This site poses a mixed chemical problem. The target, an EVE domain-containing protein from Rhodobacterales, offers a patch where greasy and aromatic side chains lie close to several positively charged ones, with histidines and a serine between them. A binder has to cover the nonpolar part without stranding polar groups there, and to answer the positive charges with something complementary. The binder here is a nanobody, a single antibody domain that makes contact mainly through three loops, CDR1, CDR2 and CDR3. Every structure and every outcome described below comes from computation, not from experiment, and whether any of these designs really binds is unknown.

Target sequence: MAKYWIGVAHRKQALSAKSVGFVALSHGKKSAVSKLSAGDGVIYYAPKTDFEGDAVQAVITLATITGTEIYERNMPDTDFRPWVIDATYEEISEIPIRPILESLSFVKDIRYWGMAFRRSQFEISEPDFHVLATAMRGQ
Starting nanobody sequence: EVQLQASGGGLVQAGGSLRLSCAASRSLASLDSLGWYRQAPGKQRELVASIFIFGGTEYPDSVKGRFAISRDNAENTVYLQMNSLKPEDTAVYYCNTLDEDNREFWGQGTQVTVSS

Predicted complex (target, then binder):
Amino acid sequence: MAKYWIGVAHRKQALSAKSVGFVALSHGKKSAVSKLSAGDGVIYYAPKTDFEGDAVQAVITLATITGTEIYERNMPDTDFRPWVIDATYEEISEIPIRPILESLSFVKDIRYWGMAFRRSQFEISEPDFHVLATAMRGQ
Amino acid sequence: EVQLQASGGGLVQAGGSLRLSCAASRSLASLDSLGWYRQAPGKQRELVASIFIFGGTEYPDSVKGRFAISRDNAENTVYLQMNSLKPEDTAVYYCNTLDEDNREFWGQGTQVTVSS
Repeated sequence: MAKYWIGVAHRKQALSAKSVGFVALSHGKKSAVSKLSAGDGVIYYAPKTDFEGDAVQAVITLATITGTEIYERNMPDTDFRPWVIDATYEEISEIPIRPILESLSFVKDIRYWGMAFRRSQFEISEPDFHVLATAMRGQ
Repeated sequence: EVQLQASGGGLVQAGGSLRLSCAASRSLASLDSLGWYRQAPGKQRELVASIFIFGGTEYPDSVKGRFAISRDNAENTVYLQMNSLKPEDTAVYYCNTLDEDNREFWGQGTQVTVSS
């Protein structure tokens, strides 16, 4: 049974993962991607463009896990070697989160909605994933 | 396991400022979120400020615009800058953190007393 996940990352990192075709979560921790299985859905939410960058507050990418094995990958320009799993990405629109917050069951209090994204990785229900994916697909 | 040590509390006159510090036993870059909560006698513990590893902060309306959370990764320290303090800000202030495995850790409290 497929599971559905939110990953929290900078927009730059989410787009980099999309361009190559992998998912990395929780700043590249092995334990994070070890929870993923082929067929799982992953949406990246980005609070900001990058470290100390501009605000984004949007869902950026929509991925389906295709890999069955996790592995380390070299990232250009750094010694950063995140653990990753292969994924395919849909062509979608980046969607600001604020207009859709009331439709998400994992957002318990709209006044403090940012608290829902305080984890770098968390599982969400299929209906919540569908709400986000529908918006991102332009439907 | 994360150990947190809060400090910087004290007595301050209304309208004054105070800065709380919370030192962590691990790199802040390995923690998903950091926050400050407060508890006045007879009241429930309430959120004061939270800051997240990939960006973003949250504040309740009662402190928004007056309090600011920040972090210094080099010092492994989270700060709470409290300005325009009011007697109703009097409470024990606690820092907390959420690690990469969604485990929550709390520091010991530091007393803040705001006199009229």

Residues are numbered sequentially along each chain, so nanobody positions may differ from standard antibody schemes. In the starting design, CDR2 covers the middle of the site. Phe52 lies against the target's Gly114, Met115 and Arg118, while Phe54 reaches a pocket lined by Val8, Ala9, His10, His27, Pro47 and Ser120. Glu58 sits over Tyr112, Gly114 and Met115. From CDR1, Asp32 hydrogen-bonds to Ser120 and touches Arg119. CDR3 lies over the charged edge: Leu98 meets Arg118 and Arg119, Glu100 rests on Lys29, Asn102 touches Arg119, and Glu104 forms a salt bridge with Arg118.

Design 1: phenylalanine 52 to tyrosine, tyrosine 59 to arginine

Both substitutions fall in CDR2. Phe52 lies on the target's Gly114, Met115 and Arg118; Tyr59 makes only slight contact with Tyr112. The first change adds a hydroxyl to an aromatic ring, and the second replaces a ring with a long, positively charged chain.

The predicted effect is strongly negative, and the starting design remains the working design. The model no longer places the nanobody with confidence, so no new contacts can be read. Tyrosine's added polarity may suit the surface around Met115 poorly, but arginine 59 arrives at the same time and the two effects cannot be separated.

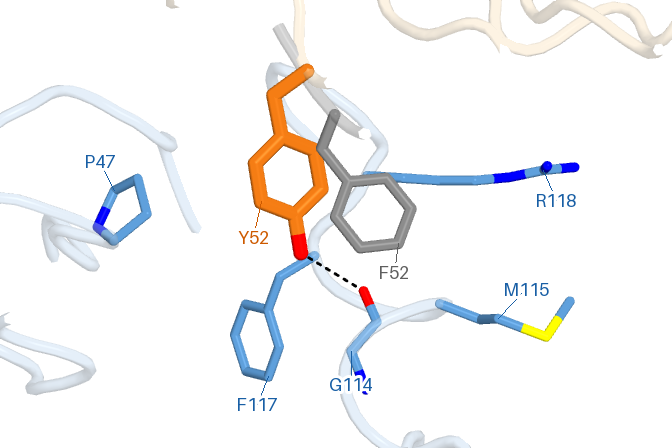
Phenylalanine 52 to tyrosine, with the old side chain in gray, the new one in orange and target residues including Gly114, Met115 and Arg118 in blue. Dashes in these pictures mark polar contacts in a single prediction; the text follows the consensus of the predictions, so the two can differ.

Design 2: glycine 55 to proline

Gly55 is in CDR2, next to Phe54. Having no side chain, it only grazes the target's Pro47 and Lys48. Proline adds a compact ring at this point.

This design is predicted to bind much more weakly, and the working design is unchanged. The modelled complex loses its definite arrangement. As this is the only substitution, the loss can be traced to it; a likely reason is that there is little room for a side chain so close to Pro47 and Lys48.

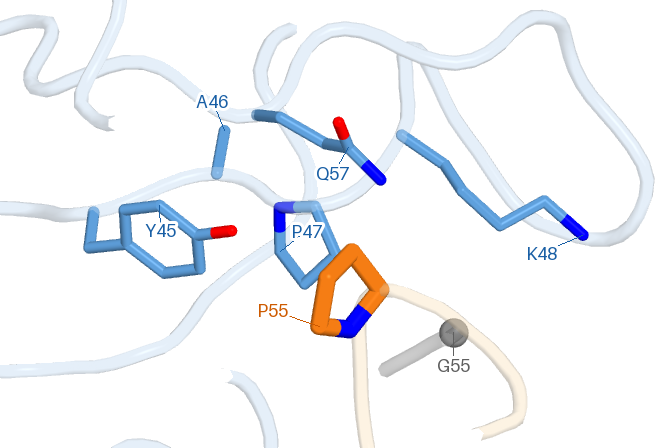
Glycine 55 to proline, laid onto the earlier design's pose, near target residues Pro47 and Lys48.

Design 3: phenylalanine 54 to tyrosine, glutamate 100 to aspartate

Phe54, in CDR2, fills the pocket formed by the target's Val8, Ala9, His10, His27, Pro47 and Ser120. Glu100, in CDR3, rests on Lys29 without a salt bridge. One substitution adds a hydroxyl to a ring; the other keeps a negative charge on a shorter side chain.

The predicted effect is positive, and this becomes the working design. Tyr54 keeps all of the ring's contacts and gains a hydrogen bond to His27. Asp100 now forms a salt bridge with Lys29, as does its neighbor Asp101. In exchange, Ser50 loses its contact with Met115 and Glu104 its salt bridge with Arg118. The new polar contacts plausibly outweigh those losses, though the share of each substitution is unknown.

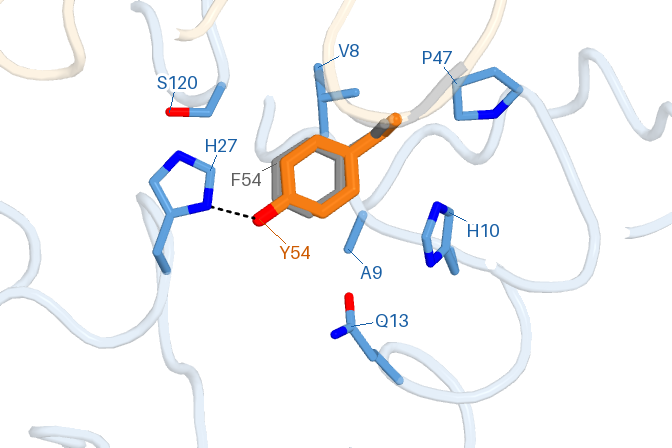
Phenylalanine 54 to tyrosine, among target residues including Val8, His10, His27, Pro47 and Ser120.

Design 4: leucine 98 to isoleucine, aspartate 101 to glutamine

Both positions are in CDR3. Leu98 lies against the target's Arg118 and Arg119, and Asp101 holds its salt bridge with Lys29. Isoleucine is as greasy as leucine but branches differently; glutamine is polar and uncharged.

The design is predicted to bind far more weakly, so the working design stands. The nanobody's position on the target becomes uncertain. Removing the negative charge facing Lys29 is one probable cause, but the change at 98 may contribute as much.

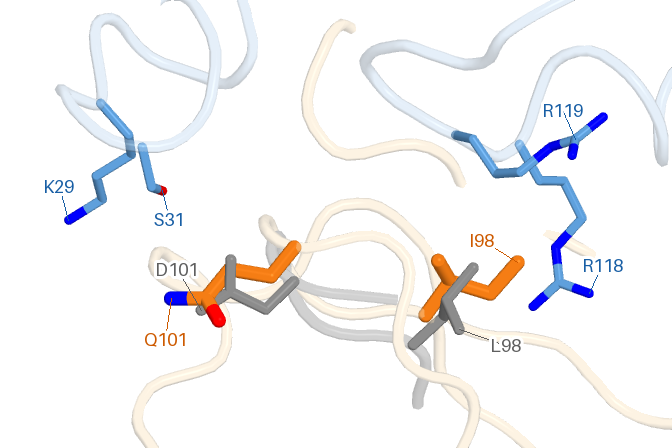
Leucine 98 to isoleucine and aspartate 101 to glutamine, near target residues Lys29, Arg118 and Arg119.

Design 5: aspartate 32 to glutamine, serine 33 to methionine

These neighbors are in CDR1. In the working design, Asp32 hydrogen-bonds to the target's His27 and Ser120, including the backbone of Ser120, and also touches Arg119. Ser33 just reaches Arg118. Glutamine is longer than aspartate and carries no charge; methionine is much larger than serine.

A large negative effect is predicted, and the pair is not carried forward. No dependable arrangement of the complex emerges. Glutamine may be unable to reproduce the compact aspartate's hydrogen bonds, though the bulk added at 33 could equally be responsible.

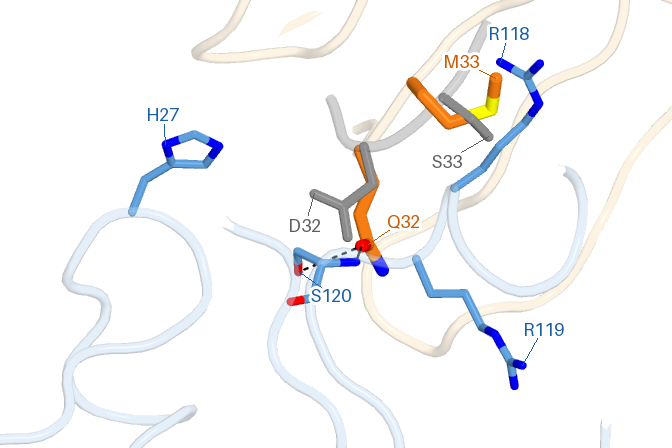
Aspartate 32 to glutamine and serine 33 to methionine, near target residues His27, Arg118, Arg119 and Ser120.

Design 6: glutamate 58 to valine, asparagine 102 to aspartate

Glu58, at the end of CDR2, lies over the target's Tyr112, Gly114 and Met115, and its side chain hydrogen-bonds to the backbone of Gly114. Asn102, in CDR3, touches Arg119. One substitution trades a charge for a small greasy group; the other introduces a charge at nearly constant size.

This design is predicted to bind more tightly, and it replaces the working design. Val58 gives up the hydrogen bond but still covers the same three residues, while Asp102 adds a salt bridge with Arg119. Elsewhere, Leu47 meets Met115, Tyr54 bonds to the backbone of His27, and Asp32 loses its bond to His27. Opposite charges at 102 and a nonpolar match at 58 both offer reasonable explanations, and neither can be credited alone.

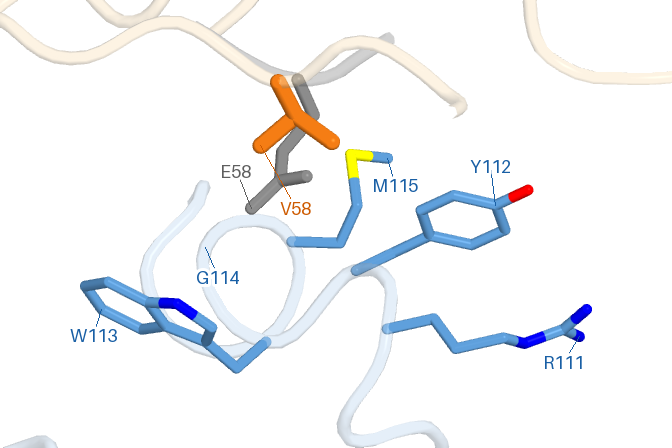
Glutamate 58 to valine, beside target residues Tyr112, Gly114 and Met115.

Design 7: tyrosine 54 to glutamate, leucine 98 to isoleucine

Tyr54 now fills the pocket from Val8 to Ser120 on the target, its backbone hydrogen-bonds to His10, and its side chain bonds to the backbone of His27. Leu98 still rests on Arg118 and Arg119. Glutamate replaces the aromatic ring with a flexible, negatively charged chain.

The predicted effect is strongly negative; the working design is kept. Confidence in the complex disappears. Glutamate cannot supply the ring's broad contact, which may explain much of the loss, although isoleucine 98 is present as well.

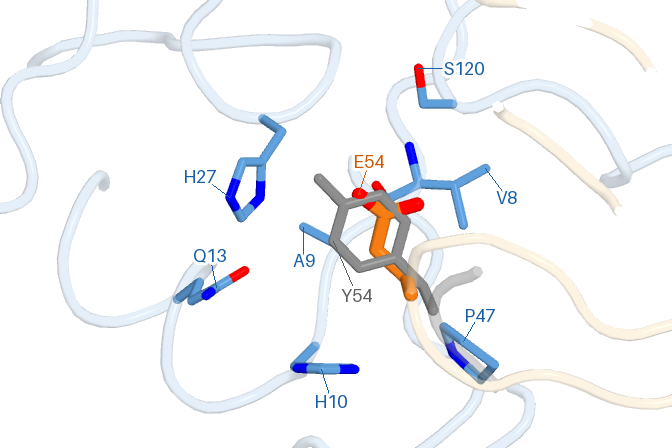
Tyrosine 54 to glutamate, among target residues including Val8, His10, His27, Pro47 and Ser120.

Design 8: alanine 29 to leucine

Ala29 is in CDR1, at the margin of the interface, with only a faint contact to the target's His27. Leucine offers a larger greasy side chain.

Predicted binding is essentially unchanged, and the working design stays in place. Leu29 finds no lasting contact with the target, and Asp102 no longer lies against Arg119. Position 29 probably sits too far out for added size to matter.

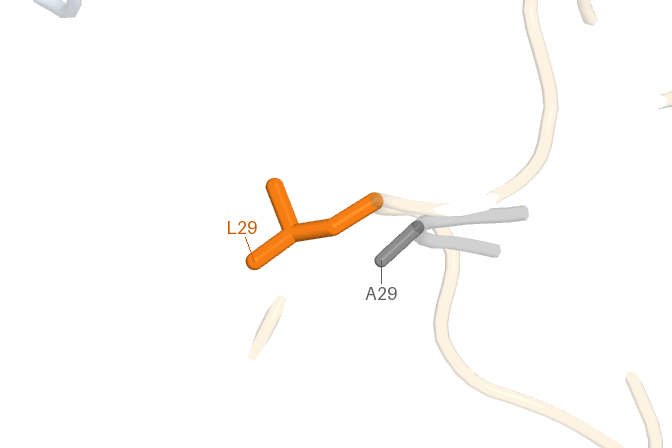
Alanine 29 to leucine, with no target residue close enough to be drawn.

Design 9: serine 33 to threonine, aspartate 102 to alanine

Ser33, in CDR1, touches the target's Arg118 only lightly. Asp102, in CDR3, lies on Arg119 and forms a salt bridge with it. Threonine adds one methyl group to serine, and alanine removes the charged group of aspartate.

The design is predicted to bind much more weakly and is set aside. Its contacts cannot be read, because the modelled placement is unreliable. Losing the charge opposite Arg119 is a likely contributor, with threonine 33 an unresolved second factor.

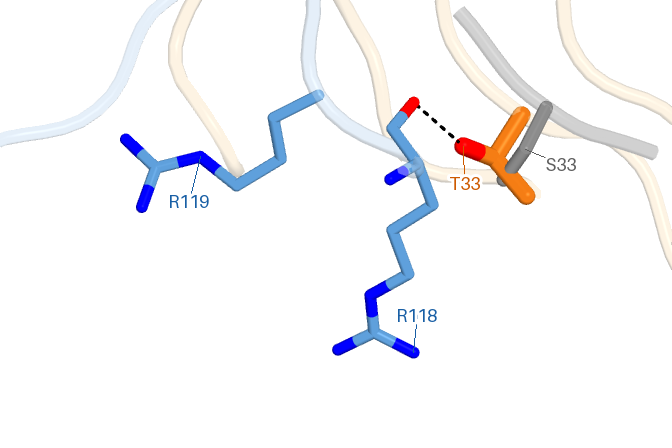
Serine 33 to threonine, near target residues Arg118 and Arg119.

Design 10: tyrosine 54 to methionine, glycine 55 to valine

These neighbors are in CDR2. Tyr54 occupies the target's Val8 to Ser120 pocket and bonds to His10 and His27, while Gly55 skims Pro47 and Lys48. Methionine is greasy and flexible but not aromatic; valine puts a branched side chain where there was none.

A large loss is predicted, leaving the working design as it was. The model finds no trustworthy arrangement. Methionine lacks both ring and hydroxyl, and valine adds bulk at 55; either could account for the result.

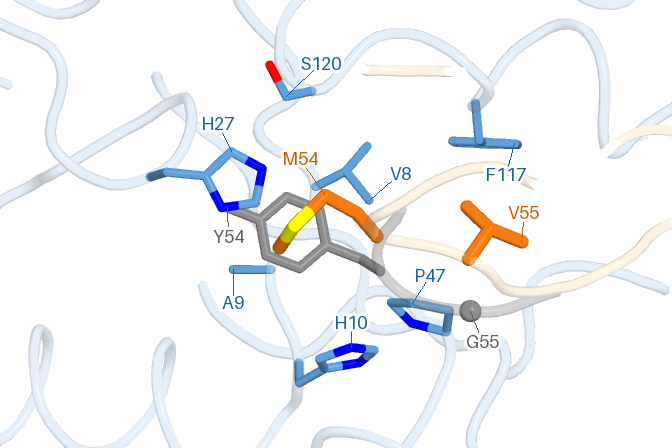
Tyrosine 54 to methionine and glycine 55 to valine, near target residues including His10, His27, Pro47 and Ser120.

Design 11: tyrosine 54 to arginine

Here position 54 changes alone. Tyr54 has the same contacts as before: the pocket lined by the target's Val8, Ala9, His10, His27, Pro47 and Ser120, and hydrogen bonds to His10 and His27. Arginine is long and positively charged, yet can still form hydrogen bonds.

The predicted effect is negative, though the complex remains well defined, and the working design is retained. Arg54 keeps the backbone bond to His10 and bonds to His27, but touches only Val8 and Ser120 of the pocket wall. The lost aromatic contact probably costs more than the remaining hydrogen bonds return.

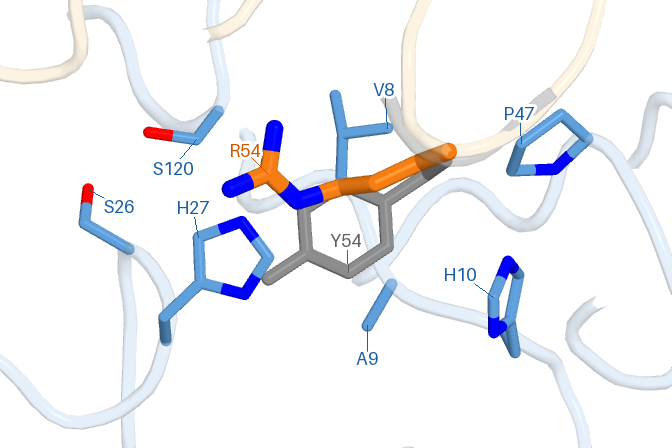
Tyrosine 54 to arginine, among target residues including Val8, His10, His27, Pro47 and Ser120.

Design 12: serine 33 to asparagine, glycine 55 to arginine

Ser33 makes its light contact with the target's Arg118, and Gly55 passes close to Pro47 and Lys48. Asparagine is a somewhat larger polar residue than serine; arginine is a very large replacement for glycine.

This design is predicted to bind far more weakly, and neither substitution is adopted. The nanobody has no settled position in the model. Bulk at 55 is again a plausible cause, but asparagine 33 cannot be excluded.

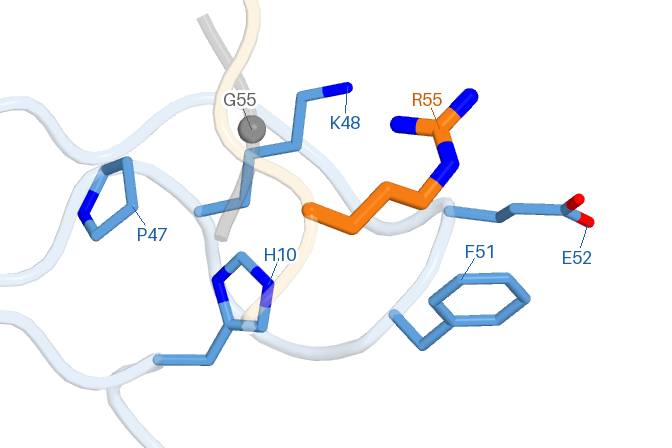
Glycine 55 to arginine, near target residues including Pro47, Lys48 and Phe51.

Design 13: tyrosine 54 to proline, aspartate 100 to glutamate

Tyr54 holds its pocket and its histidine hydrogen bonds, and Asp100, in CDR3, holds a salt bridge with the target's Lys29. Proline is small, rigid and not aromatic. Glutamate keeps the negative charge at 100 on a longer chain.

The predicted effect is strongly negative, and the working design remains. The complex can no longer be modelled with confidence. Proline cannot replace the tyrosine ring, which is a probable reason, while the contribution of the longer acid is unclear.

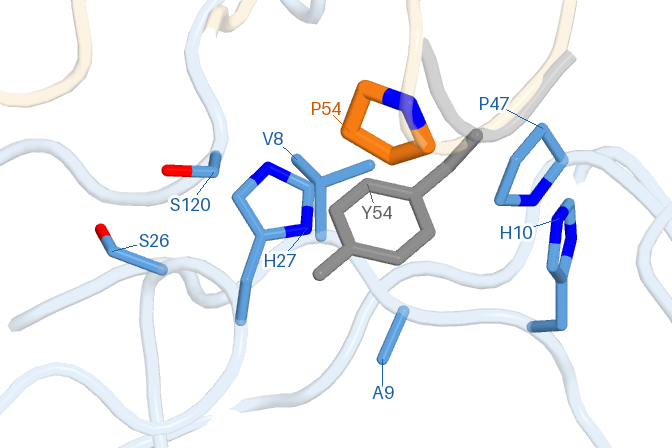
Tyrosine 54 to proline, among target residues including Val8, His10, His27, Pro47 and Ser120.

Design 14: leucine 34 to asparagine

Leu34 is in CDR1 but has no lasting contact with the target. Asparagine is of similar size, and polar where leucine is greasy.

This design is predicted to bind more tightly and becomes the working design. Asn34 does not touch the target either, and Leu47 even loses its contact with Met115. The contacts therefore do not explain the gain; an indirect effect within the nanobody is possible but not shown.

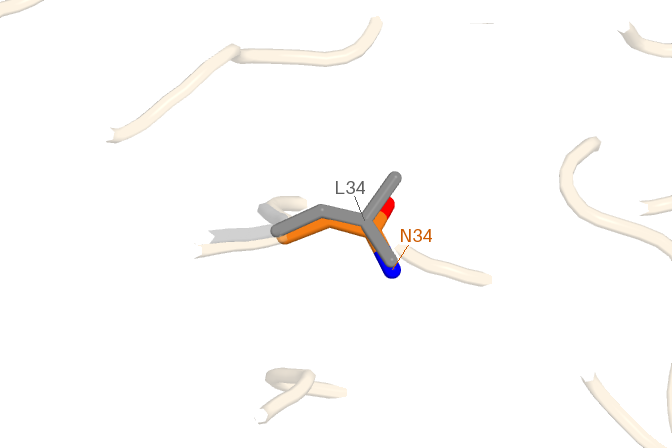
Leucine 34 to asparagine, with no target residue close enough to be drawn.

Design 15: serine 50 to valine, valine 58 to histidine

Both residues are in CDR2. Ser50 touches the target's Met115, and Val58 covers Tyr112, Gly114 and Met115. Valine is greasier and bulkier than serine, whereas histidine is larger and more polar than valine.

Predicted binding weakens greatly, and the pair is dropped. No reliable contacts remain to compare. Histidine may suit the nonpolar surface at 58 less well than valine, but the change at 50 is not separated from it.

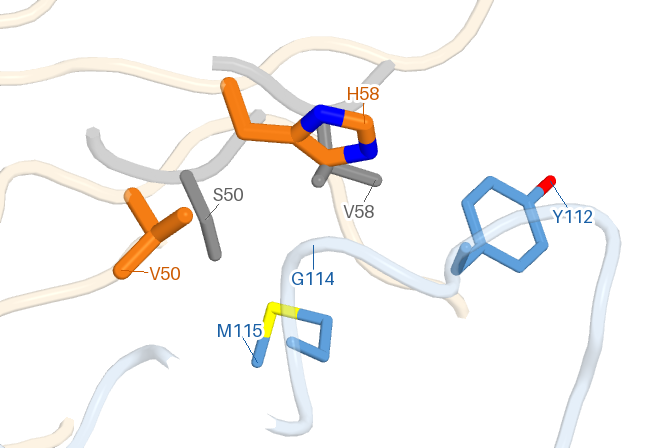
Valine 58 to histidine and serine 50 to valine, near target residues Tyr112, Gly114 and Met115.

Design 16: serine 33 to aspartate, tyrosine 59 to isoleucine

Ser33 lightly meets the target's Arg118, and Tyr59 has a similarly slight contact with Tyr112. Aspartate places a negative charge near the arginine; isoleucine exchanges an aromatic ring for a smaller greasy group.

The predicted effect is negative, and the working design is not replaced. The complex stays defined: Asp33 lies on Arg118 and forms a salt bridge with it, and Asp61 gains one with Arg111. Ile59, however, loses its touch on Tyr112. That small loss does not clearly explain why two new salt bridges accompany weaker predicted binding.

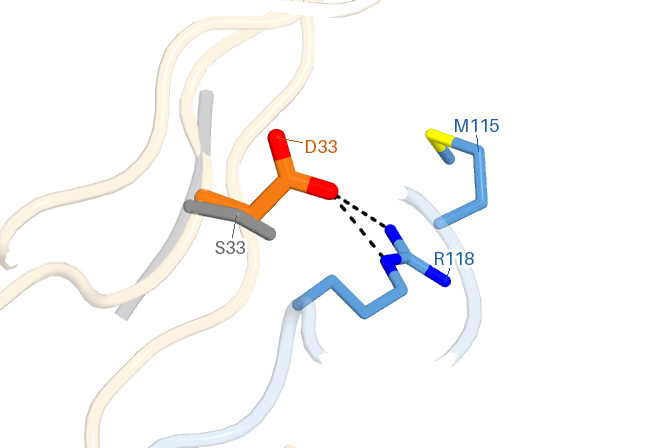
Serine 33 to aspartate, near target residues Met115 and Arg118.

Design 17: alanine 29 to leucine, serine 50 to arginine

Ala29 lies at the edge of CDR1, near the target's His27. Ser50 is more central, in CDR2 against Met115. Leucine enlarges the first side chain, and arginine puts a long positive charge at the second.

The design is predicted to bind much more weakly and is not carried forward. The modelled complex loses its definition. Leucine 29 alone makes little difference in an earlier background, so suspicion falls on arginine 50, whose size and charge may fit poorly near Met115 and Arg118.

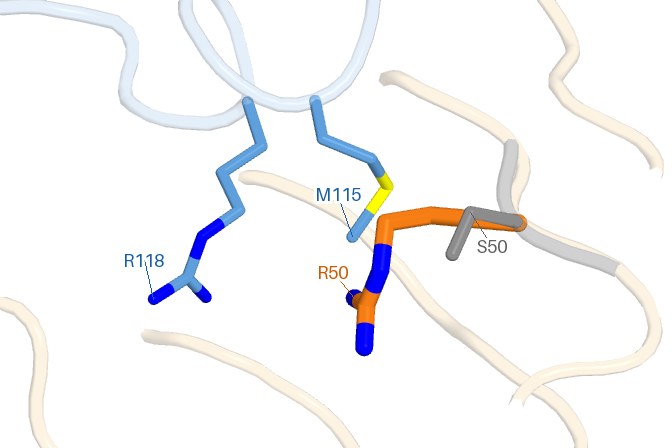
Serine 50 to arginine, laid onto the earlier design's pose, near target residues Met115 and Arg118.

What this target wants from a binder

The best design overall is the one completed by leucine 34 to asparagine. It also carries tyrosine 54, valine 58, aspartate 100 and aspartate 102, and its predicted improvement over the starting design is large, with a confidently modelled interface.

Final nanobody sequence: EVQLQASGGGLVQAGGSLRLSCAASRSLASLDSNGWYRQAPGKQRELVASIFIYGGTVYPDSVKGRFAISRDNAENTVYLQMNSLKPEDTAVYYCNTLDDDDREFWGQGTQVTVSS

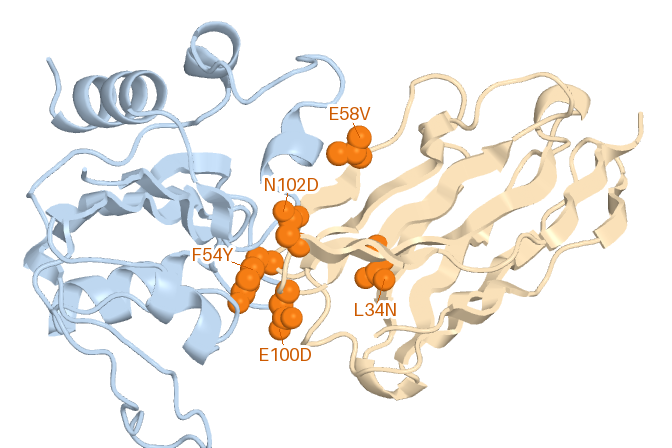
The whole final complex, with the target in pale blue, the nanobody in pale orange and the side chains that differ from the start as orange spheres.

The predictions favor an aromatic residue at position 54, above all tyrosine, which fills the pocket between the target's Val8 and Ser120 and bonds to His10 and His27. Arginine there is unfavorable on its own; glutamate, methionine and proline fail only in company with other changes. Beside it, position 55 is best left as glycine: proline alone is very costly, and valine and arginine appear in designs that also fail.

Over Tyr112, Gly114 and Met115, the predictions favor a small nonpolar side chain at 58 and the original phenylalanine at 52. Serine at 50 also seems worth keeping. Support for all three comes from paired changes, so it is suggestive, not conclusive.

Along the charged edge, the predictions favor acids in CDR3: aspartates 100 and 101 facing Lys29, and aspartate 102 facing Arg119. Leucine 98 and aspartate 32 are also best kept, though neither is tested alone. More charge is not always better, since aspartate 33 gains a salt bridge with Arg118 in a design predicted to be weaker. Every replacement of serine 33 accompanies a loss, always alongside another change.

Finally, contact is not the whole account. Enlarging residue 29 at the rim brings nothing, while asparagine 34 helps without touching the target. What to avoid, on these predictions, is bulk at 55, loss of the ring at 54, and removal of the acids that face Lys29 and Arg119.